User: An exposed phenylalanine juts from a helix at this site on MGME1 (UniProt Q9BQP7).

The target sequence is: VPQNWFPIFNPERSDKPNASDPSVPLKIPLQRNVIPSVTRVLQQTMTKQQVFLLERWKQRMILELGEDGFKEYTSNVFLQGKRFHEALESILSPQETLKERDENLLKSGYIESVQHILKDVSGVRALESAVQHETLNYIGLLDCVAEYQGKLCVIDWKTSEKPKPFIQSTFDNPLQVVAYMGAMNHDTNYSFQVQCGLIVVAYKDGSPAHPHFMDAELCSQYWTKWLLRLEEYTEKKKNQ

The starting minibinder is: SPERLEEIIRKLEEAVKLFEEGKIEEAYEILWEVLEELLELIEETGDPELYEILLRVFEALDLIDEGRPEEAIRILEEAIRRLEELIE

The predicted pose of the binder on its target:
Amino acid sequence: VPQNWFPIFNPERSDKPNASDPSVPLKIPLQRNVIPSVTRVLQQTMTKQQVFLLERWKQRMILELGEDGFKEYTSNVFLQGKRFHEALESILSPQETLKERDENLLKSGYIESVQHILKDVSGVRALESAVQHETLNYIGLLDCVAEYQGKLCVIDWKTSEKPKPFIQSTFDNPLQVVAYMGAMNHDTNYSFQVQCGLIVVAYKDGSPAHPHFMDAELCSQYWTKWLLRLEEYTEKKKNQ
Amino acid sequence: SPERLEEIIRKLEEAVKLFEEGKIEEAYEILWEVLEELLELIEETGDPELYEILLRVFEALDLIDEGRPEEAIRILEEAIRRLEELIE
């Protein structure tokens, strides 16, 4: 049980915006800050099993590709992920057209992979937007807030070379989603709150992406786990 | 200690039962607990057999993700037998 429990939802906010929805999704700029990001907290508090898997994977790839080949491989994976997120932001932005986009972004199997999910996404409220939790002292950059099948969600887009058919296969992604959600719900730059999450895992070969919907109850369960990870991070930094 | 190995065996048996019943999420949670306990025992003992069992459990999880549950279950049952041999 975390020592500094804090609710994920804000009872002073409705799930409806203060005024008519803006025609342009919110994009709050990320400001330089001394407080940790969600991803840094998660990276610094990896479980022993996660560390073992990462180190074993790294060593096998280095044996197969050599150190230079591994660096090239990881740079390419990072670039593909970045281009995927750029393509999705462009696709979901009401002010852009496909003709203004790099055609190579649209030819990615990852974009093909998510087409069936995008049909169910509407009412985009935020894209690539910063969140801050001033009480718990962390920041993040969420990918998307939009309706998925009629439910307002924090949506996180992921690329994967391996199948992730179960939410348990996505490691810390549920924690990332709820951390963004909790920060957004208490961030004064936002006038509404969100109670559901969605993780979308896209595949390079264009295979149908796996959606992992998180209702409010599931988000609350993962929120407790996120608070424990944040507490662990804080304790580690006190001892450094 | 034999008590910790016996607990790991019971968890593996429960996970196999859950996989057979199609309760994948519950089985996953148990297997991640088993992996943590195995890593702690390996750190304490240096036993290479526990290390090999750990690798087989990771392989079983990959097989579940790949839609090959029958192969995963066989690997987990082998892991159980290998752990039982360590107890005598």

How do they meet?

Model: Every structure and effect here comes from comparing computed predictions, without any measurement. The binder's second and third helices cover two target patches: a helix bearing K48, Q49, F52, L53 and R56, and a stretch including P165, F166, Q168 and S169.

User: The first round swaps Y to L at position 28, E to D at position 29 and Y to F at position 51. Binder Y28 touches target F166 and Q168 and hydrogen-bonds to S169, E29 grazes target Q168, and Y51 meets target F52. Describe the change in predicted affinity.

Model: Predicted affinity falls steeply, so the starting design stays. No reliable bound arrangement emerges, and no single swap can be blamed.

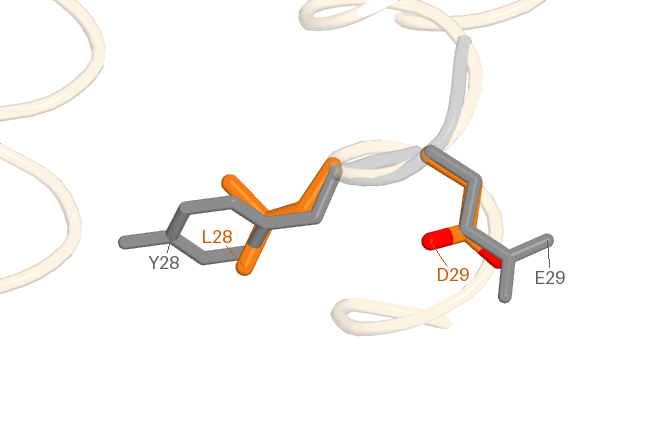
Y to L at position 28 and E to D at position 29, with the old binder overlaid on the new pose; throughout, old side chains are gray, new ones orange and any target residues blue. Here and below, any dashes link polar atoms that lie close in one sampled model; the text counts only contacts that most of the models share.

User: Take F to H at position 58 and D to V at position 65, in helix 3. F58 touches target F52 and L53; D65 touches target P165 and hydrogen-bonds to S169. Is affinity gained or lost?

Model: The variant loses predicted affinity and is dropped. H58 keeps only target L53, and V65 only target P165. Losing the hydrogen bond may contribute, despite a new salt bridge from binder D62 to target K162.

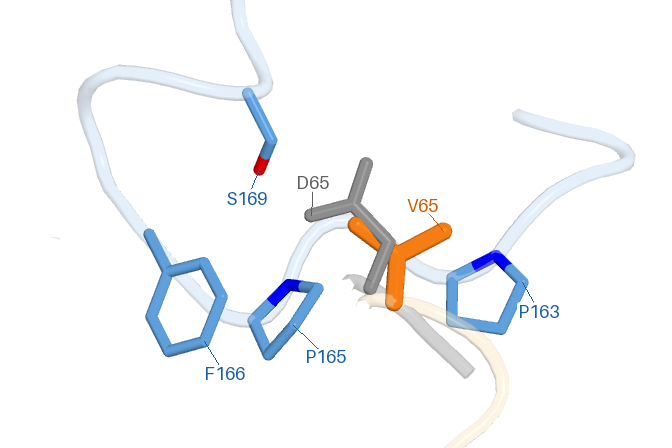
D to V at position 65, near target P165, F166 and S169.

User: How do E to Y at position 25 and Y to L at position 28 affect the favourability of binding? Both old helix 2 residues touch target Q168, with Y28 also reaching F166 and S169.

Model: Computed favourability goes up slightly, and both swaps carry forward. Y25 and L28 each rest against target F166 and Q168, so added packing may offset the lost hydrogen bond to S169.

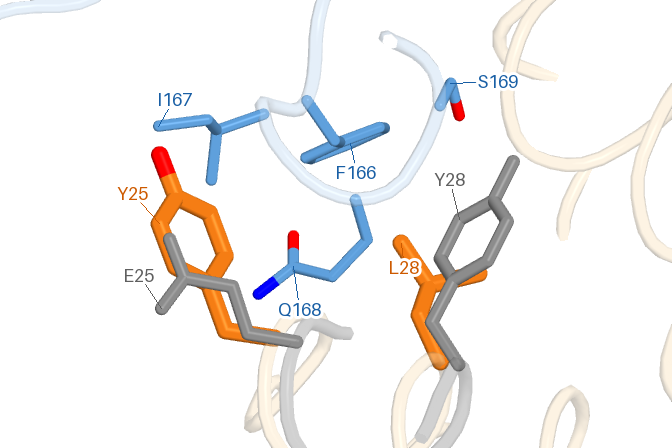
E to Y at position 25 and Y to L at position 28, near target F166, Q168 and S169.

User: Do Y to E at position 25 and E to D at position 29 leave affinity intact? Y25 covers target F166 and Q168, and E29 hydrogen-bonds to Q168.

Model: Predicted affinity actually increases, making this the best design so far. E25 touches only target Q168, D29 keeps the hydrogen bond, and binder W32 gains one to Q168's backbone. The shorter acid may let the helix settle better, though neither swap is isolated.

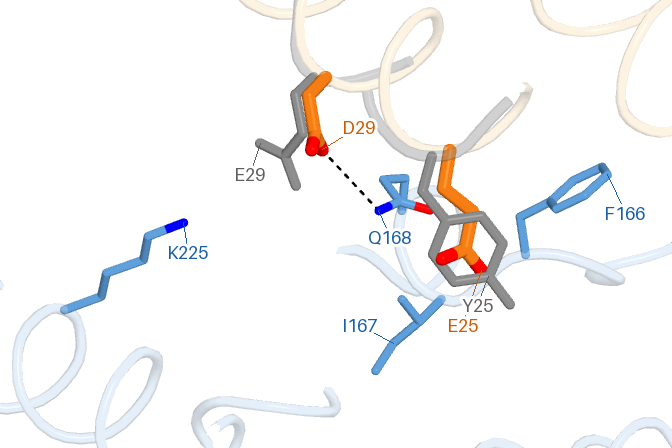
Y to E at position 25 and E to D at position 29, near target F166 and Q168.

User: Describe the effect of L to M at position 35 and F to V at position 58. L35, in helix 2, grazes target Q49, while F58 lies against target F52 and L53.

Model: Predicted affinity rises sharply, and both are kept. M35 reaches target Q49 and L53, and V58 retains L53. Flexible methionine and compact valine plausibly fit around that leucine better together.

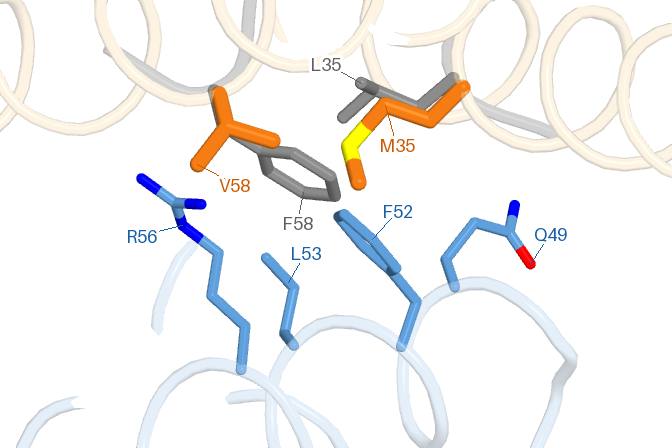
L to M at position 35 and F to V at position 58, near target Q49, F52 and L53.

User: Does L to W at position 61 gain or lose affinity? L61, in helix 3, has no consistent target contact.

Model: It loses a great deal of predicted affinity and is discarded. The binder has no dependable placement, so contacts cannot explain why; the bulky ring may not suit this particular background.

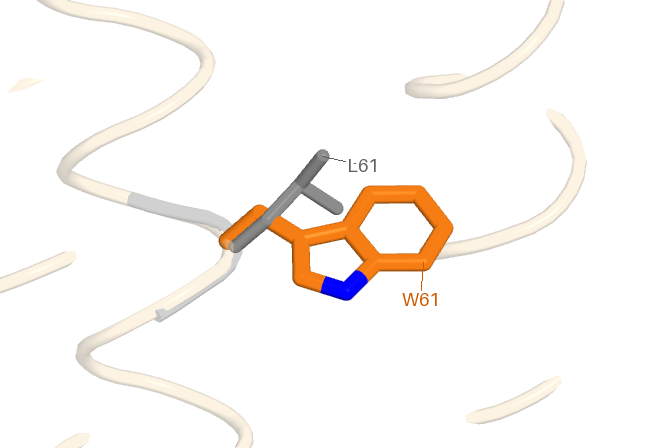
L to W at position 61, with the old binder overlaid on the new pose.

User: How does favourability respond to L to I at position 55 and V to I at position 58? L55 touches target R56, and V58 target L53.

Model: Modelled favourability goes down slightly, so neither is adopted. I55 keeps target R56 and I58 adds target F52, which leaves the dip unexplained.

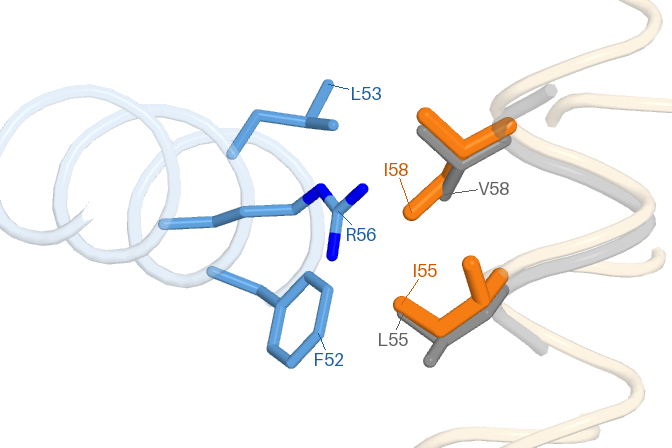
L to I at position 55 and V to I at position 58, near target F52, L53 and R56.

User: Does affinity survive M to L at position 35, E to L at position 52 and V to F at position 58? M35 touches target Q49 and L53, V58 shares L53, and binder E52 has no steady partner.

Model: No, predicted affinity drops heavily, and the swaps are rejected. L35 only brushes target Q49, F58 regains target F52, and binder L52 finds no partner. Undoing the methionine and valine pairing is the likely cost.

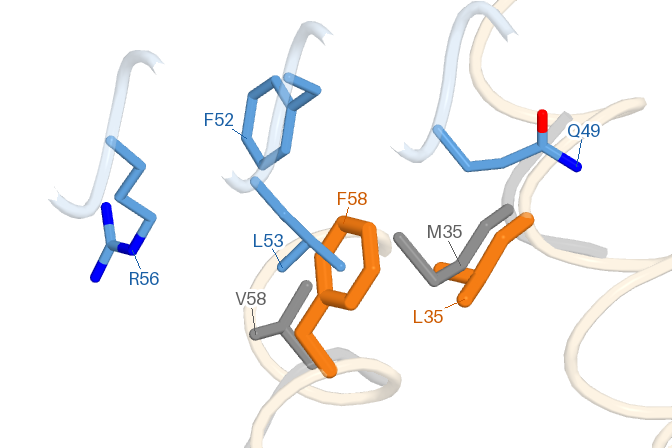
M to L at position 35 and V to F at position 58, near target Q49, F52 and L53.

User: This round combines M to L at position 35 and V to F at position 58 with E to W at position 59. M35 and V58 share target L53, while E59 lacks a lasting contact. Describe the change.

Model: Predicted affinity falls sharply, so M35 and V58 stay. No trustworthy pose appears. The same reversal may be responsible, though W59's share is unknown.

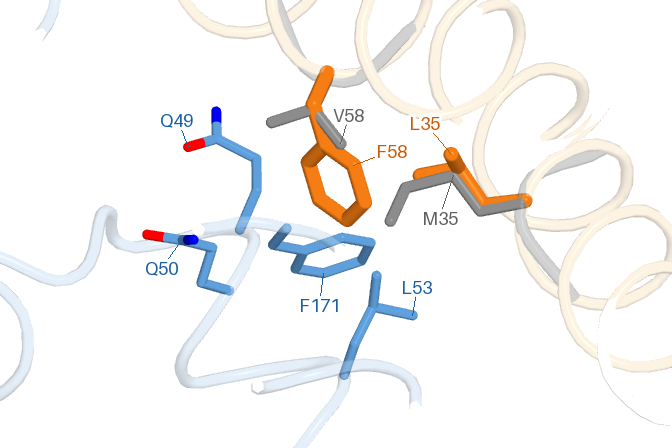
M to L at position 35 and V to F at position 58, with the old binder overlaid on the new pose, near target Q49, L53 and F171.

User: Is affinity gained or lost with L to I at position 39 and L to I at position 55? L39, in helix 2, touches target K48, Q49 and F52; L55 touches target R56.

Model: A little predicted affinity is gained, and both carry forward. I39 keeps those partners, binder I55 and V58 pick up target F52, and binder E40 meets target K48. Packing around the phenylalanine may be snugger.

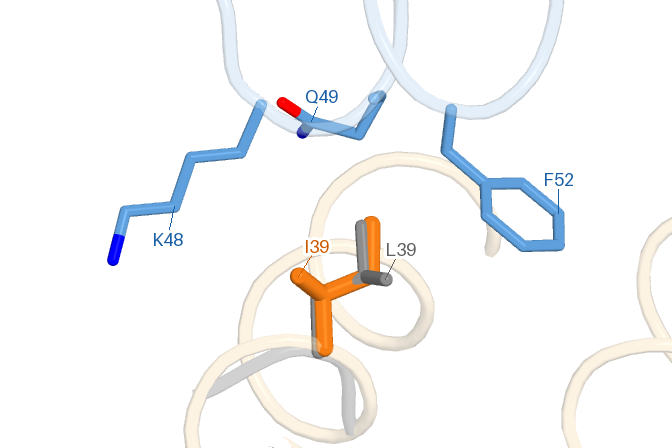
L to I at position 39, near target K48, Q49 and F52.

User: How is favourability affected by L to I at position 54, where the helix 3 leucine leans on target F52?

Model: Computed favourability goes down, so leucine stays. I54 still touches target F52, but binder I55 and V58 lose it. Branching nearer the backbone probably disturbs their shared fit.

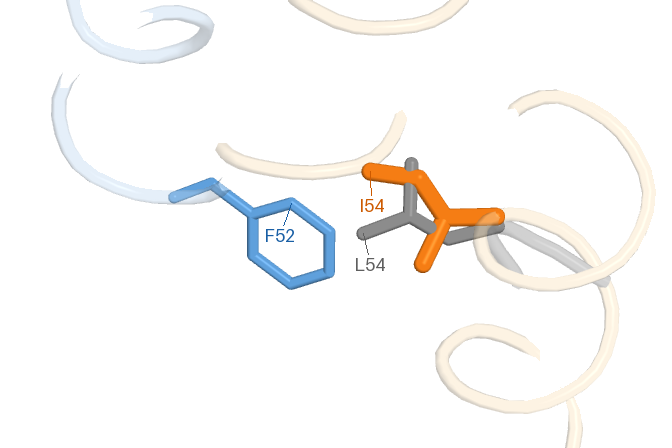
L to I at position 54, near target F52.

User: Is affinity intact when L to I at position 54 comes with V to I at position 58? Both old residues touch target F52, and V58 also touches target L53.

Model: No, predicted affinity drops, and neither is kept. I54 retains target F52 and I58 spans target F52, L53 and R56, but binder I55 loses F52 and M35 loses target Q49. The larger neighbour apparently cannot rescue I54.

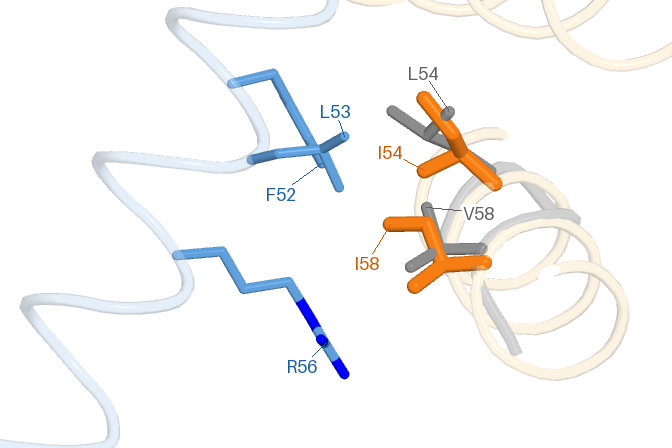
L to I at position 54 and V to I at position 58, near target F52, L53 and R56.

User: Describe the effect of E to D at position 59, a helix 3 site without a steady target partner.

Model: Predicted affinity holds about steady, and E59 remains. D59 grazes target R56, while binder I55 and V58 lose target F52, so those two losses alone probably don't explain the position 54 results.

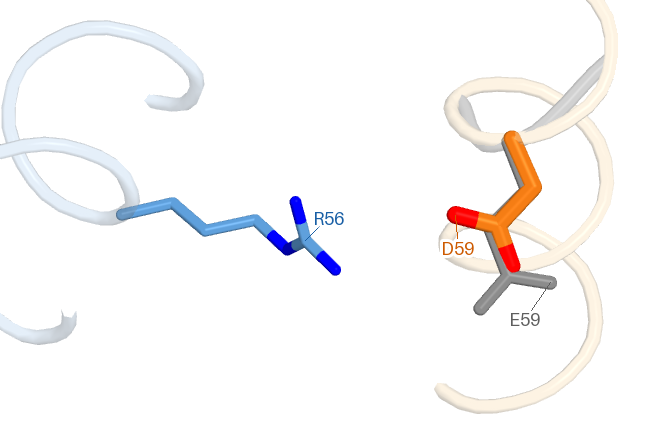
E to D at position 59, near target R56.

User: On the best design so far, does L to W at position 61 gain or lose affinity? L61 still has no regular contact.

Model: It gains slightly in predicted affinity and is kept. W61 lies against target Q168 and hydrogen-bonds to S169, plausibly exploiting its broad ring and NH donor. Binder W32 adds target Q50, while V58 loses target F52. Only I39 and I55 differ from the earlier round with this swap, suggesting that context matters.

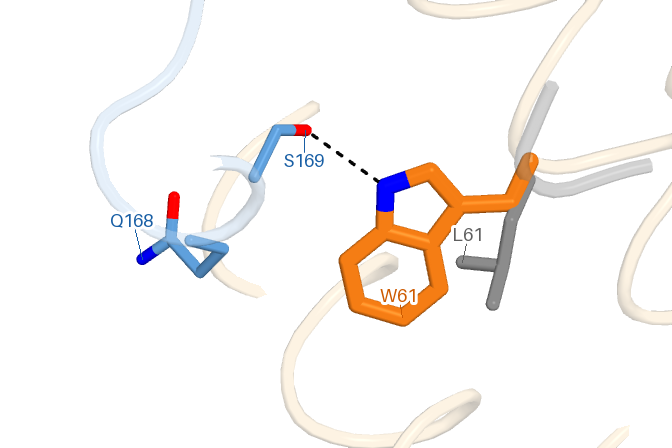
L to W at position 61, near target Q168 and S169.

User: What happens to favourability with I to M at position 24, V to I at position 58 and E to D at position 59? I24, in helix 2, touches target F166, V58 touches target L53, and E59 brushes target R56.

Model: Modelled favourability is essentially unaffected, so nothing is adopted. M24 keeps target F166, I58 adds target F52, and D59 has no stable partner. Extra contact evidently need not help.

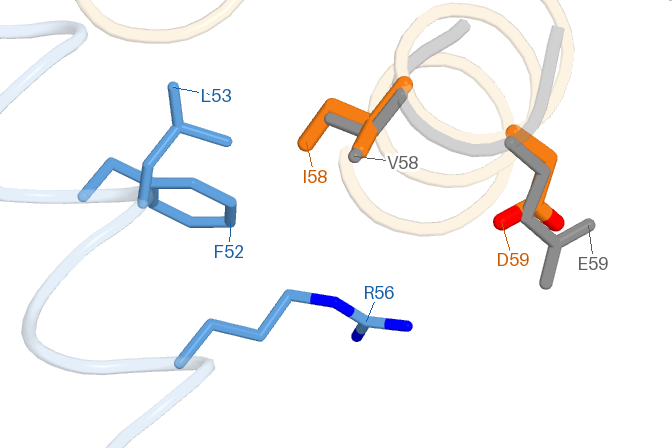
V to I at position 58 and E to D at position 59, near target F52, L53 and R56.

User: Do I to E at position 39, W to L at position 61 and I to L at position 64 preserve affinity? I39 touches target K48, Q49 and F52, W61 engages target Q168 and S169, and I64 meets target F166.

Model: No, predicted affinity plunges, and all are rejected. No credible complex emerges. Placing a charge against target F52 is a plausible cause, but the swaps cannot be separated.

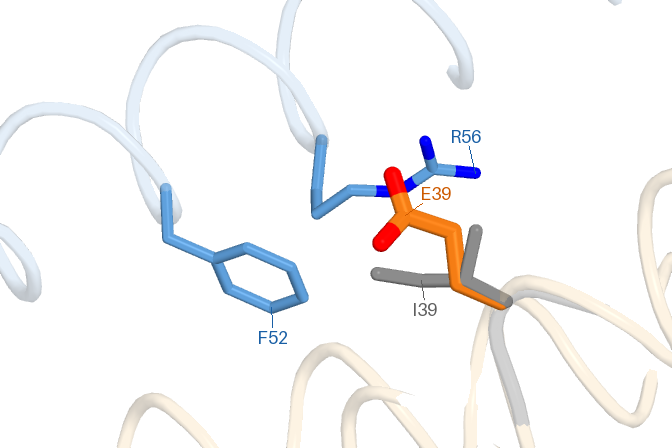
I to E at position 39, with the old binder overlaid on the new pose, near target F52 and R56.

User: Which design is best overall?

Model: Predicted to bind far better than the start, with a confidently modelled interface, it is: SPERLEEIIRKLEEAVKLFEEGKIEEALDILWEVMEELIELIEETGDPELYEILIRVVEAWDLIDEGRPEEAIRILEEAIRRLEELIE

It carries L28, D29, M35, I39, I55, V58 and W61.

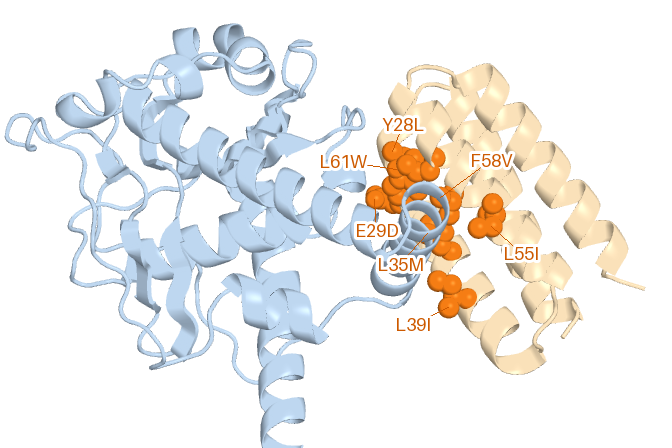
The whole complex, with the target pale blue, the binder pale orange and side chains changed from the start as orange spheres.

User: What does this target want from a binder?

Model: The predictions favor a closely fitted hydrophobic surface around target F52 and L53: binder I39, Y51, L54 and I55 on the phenylalanine, and flexible M35 paired with small V58 on the leucine. Binder W32 bridges the patches, touching target Q49, L53 and F171, while acidic E40 and E43 pair with target K48.

At the other patch, they favor nonpolar binder I24, L28 and I64 around target F166, with hydrogen bonds from binder D29 to target Q168 and from binder W61 and D65 to target S169. W61 helps in only one of the two backgrounds tried.

They disfavor isoleucine at binder position 54, restoring L35 and F58 together and, less certainly, putting a charge at position 39 or combining H58 with V65.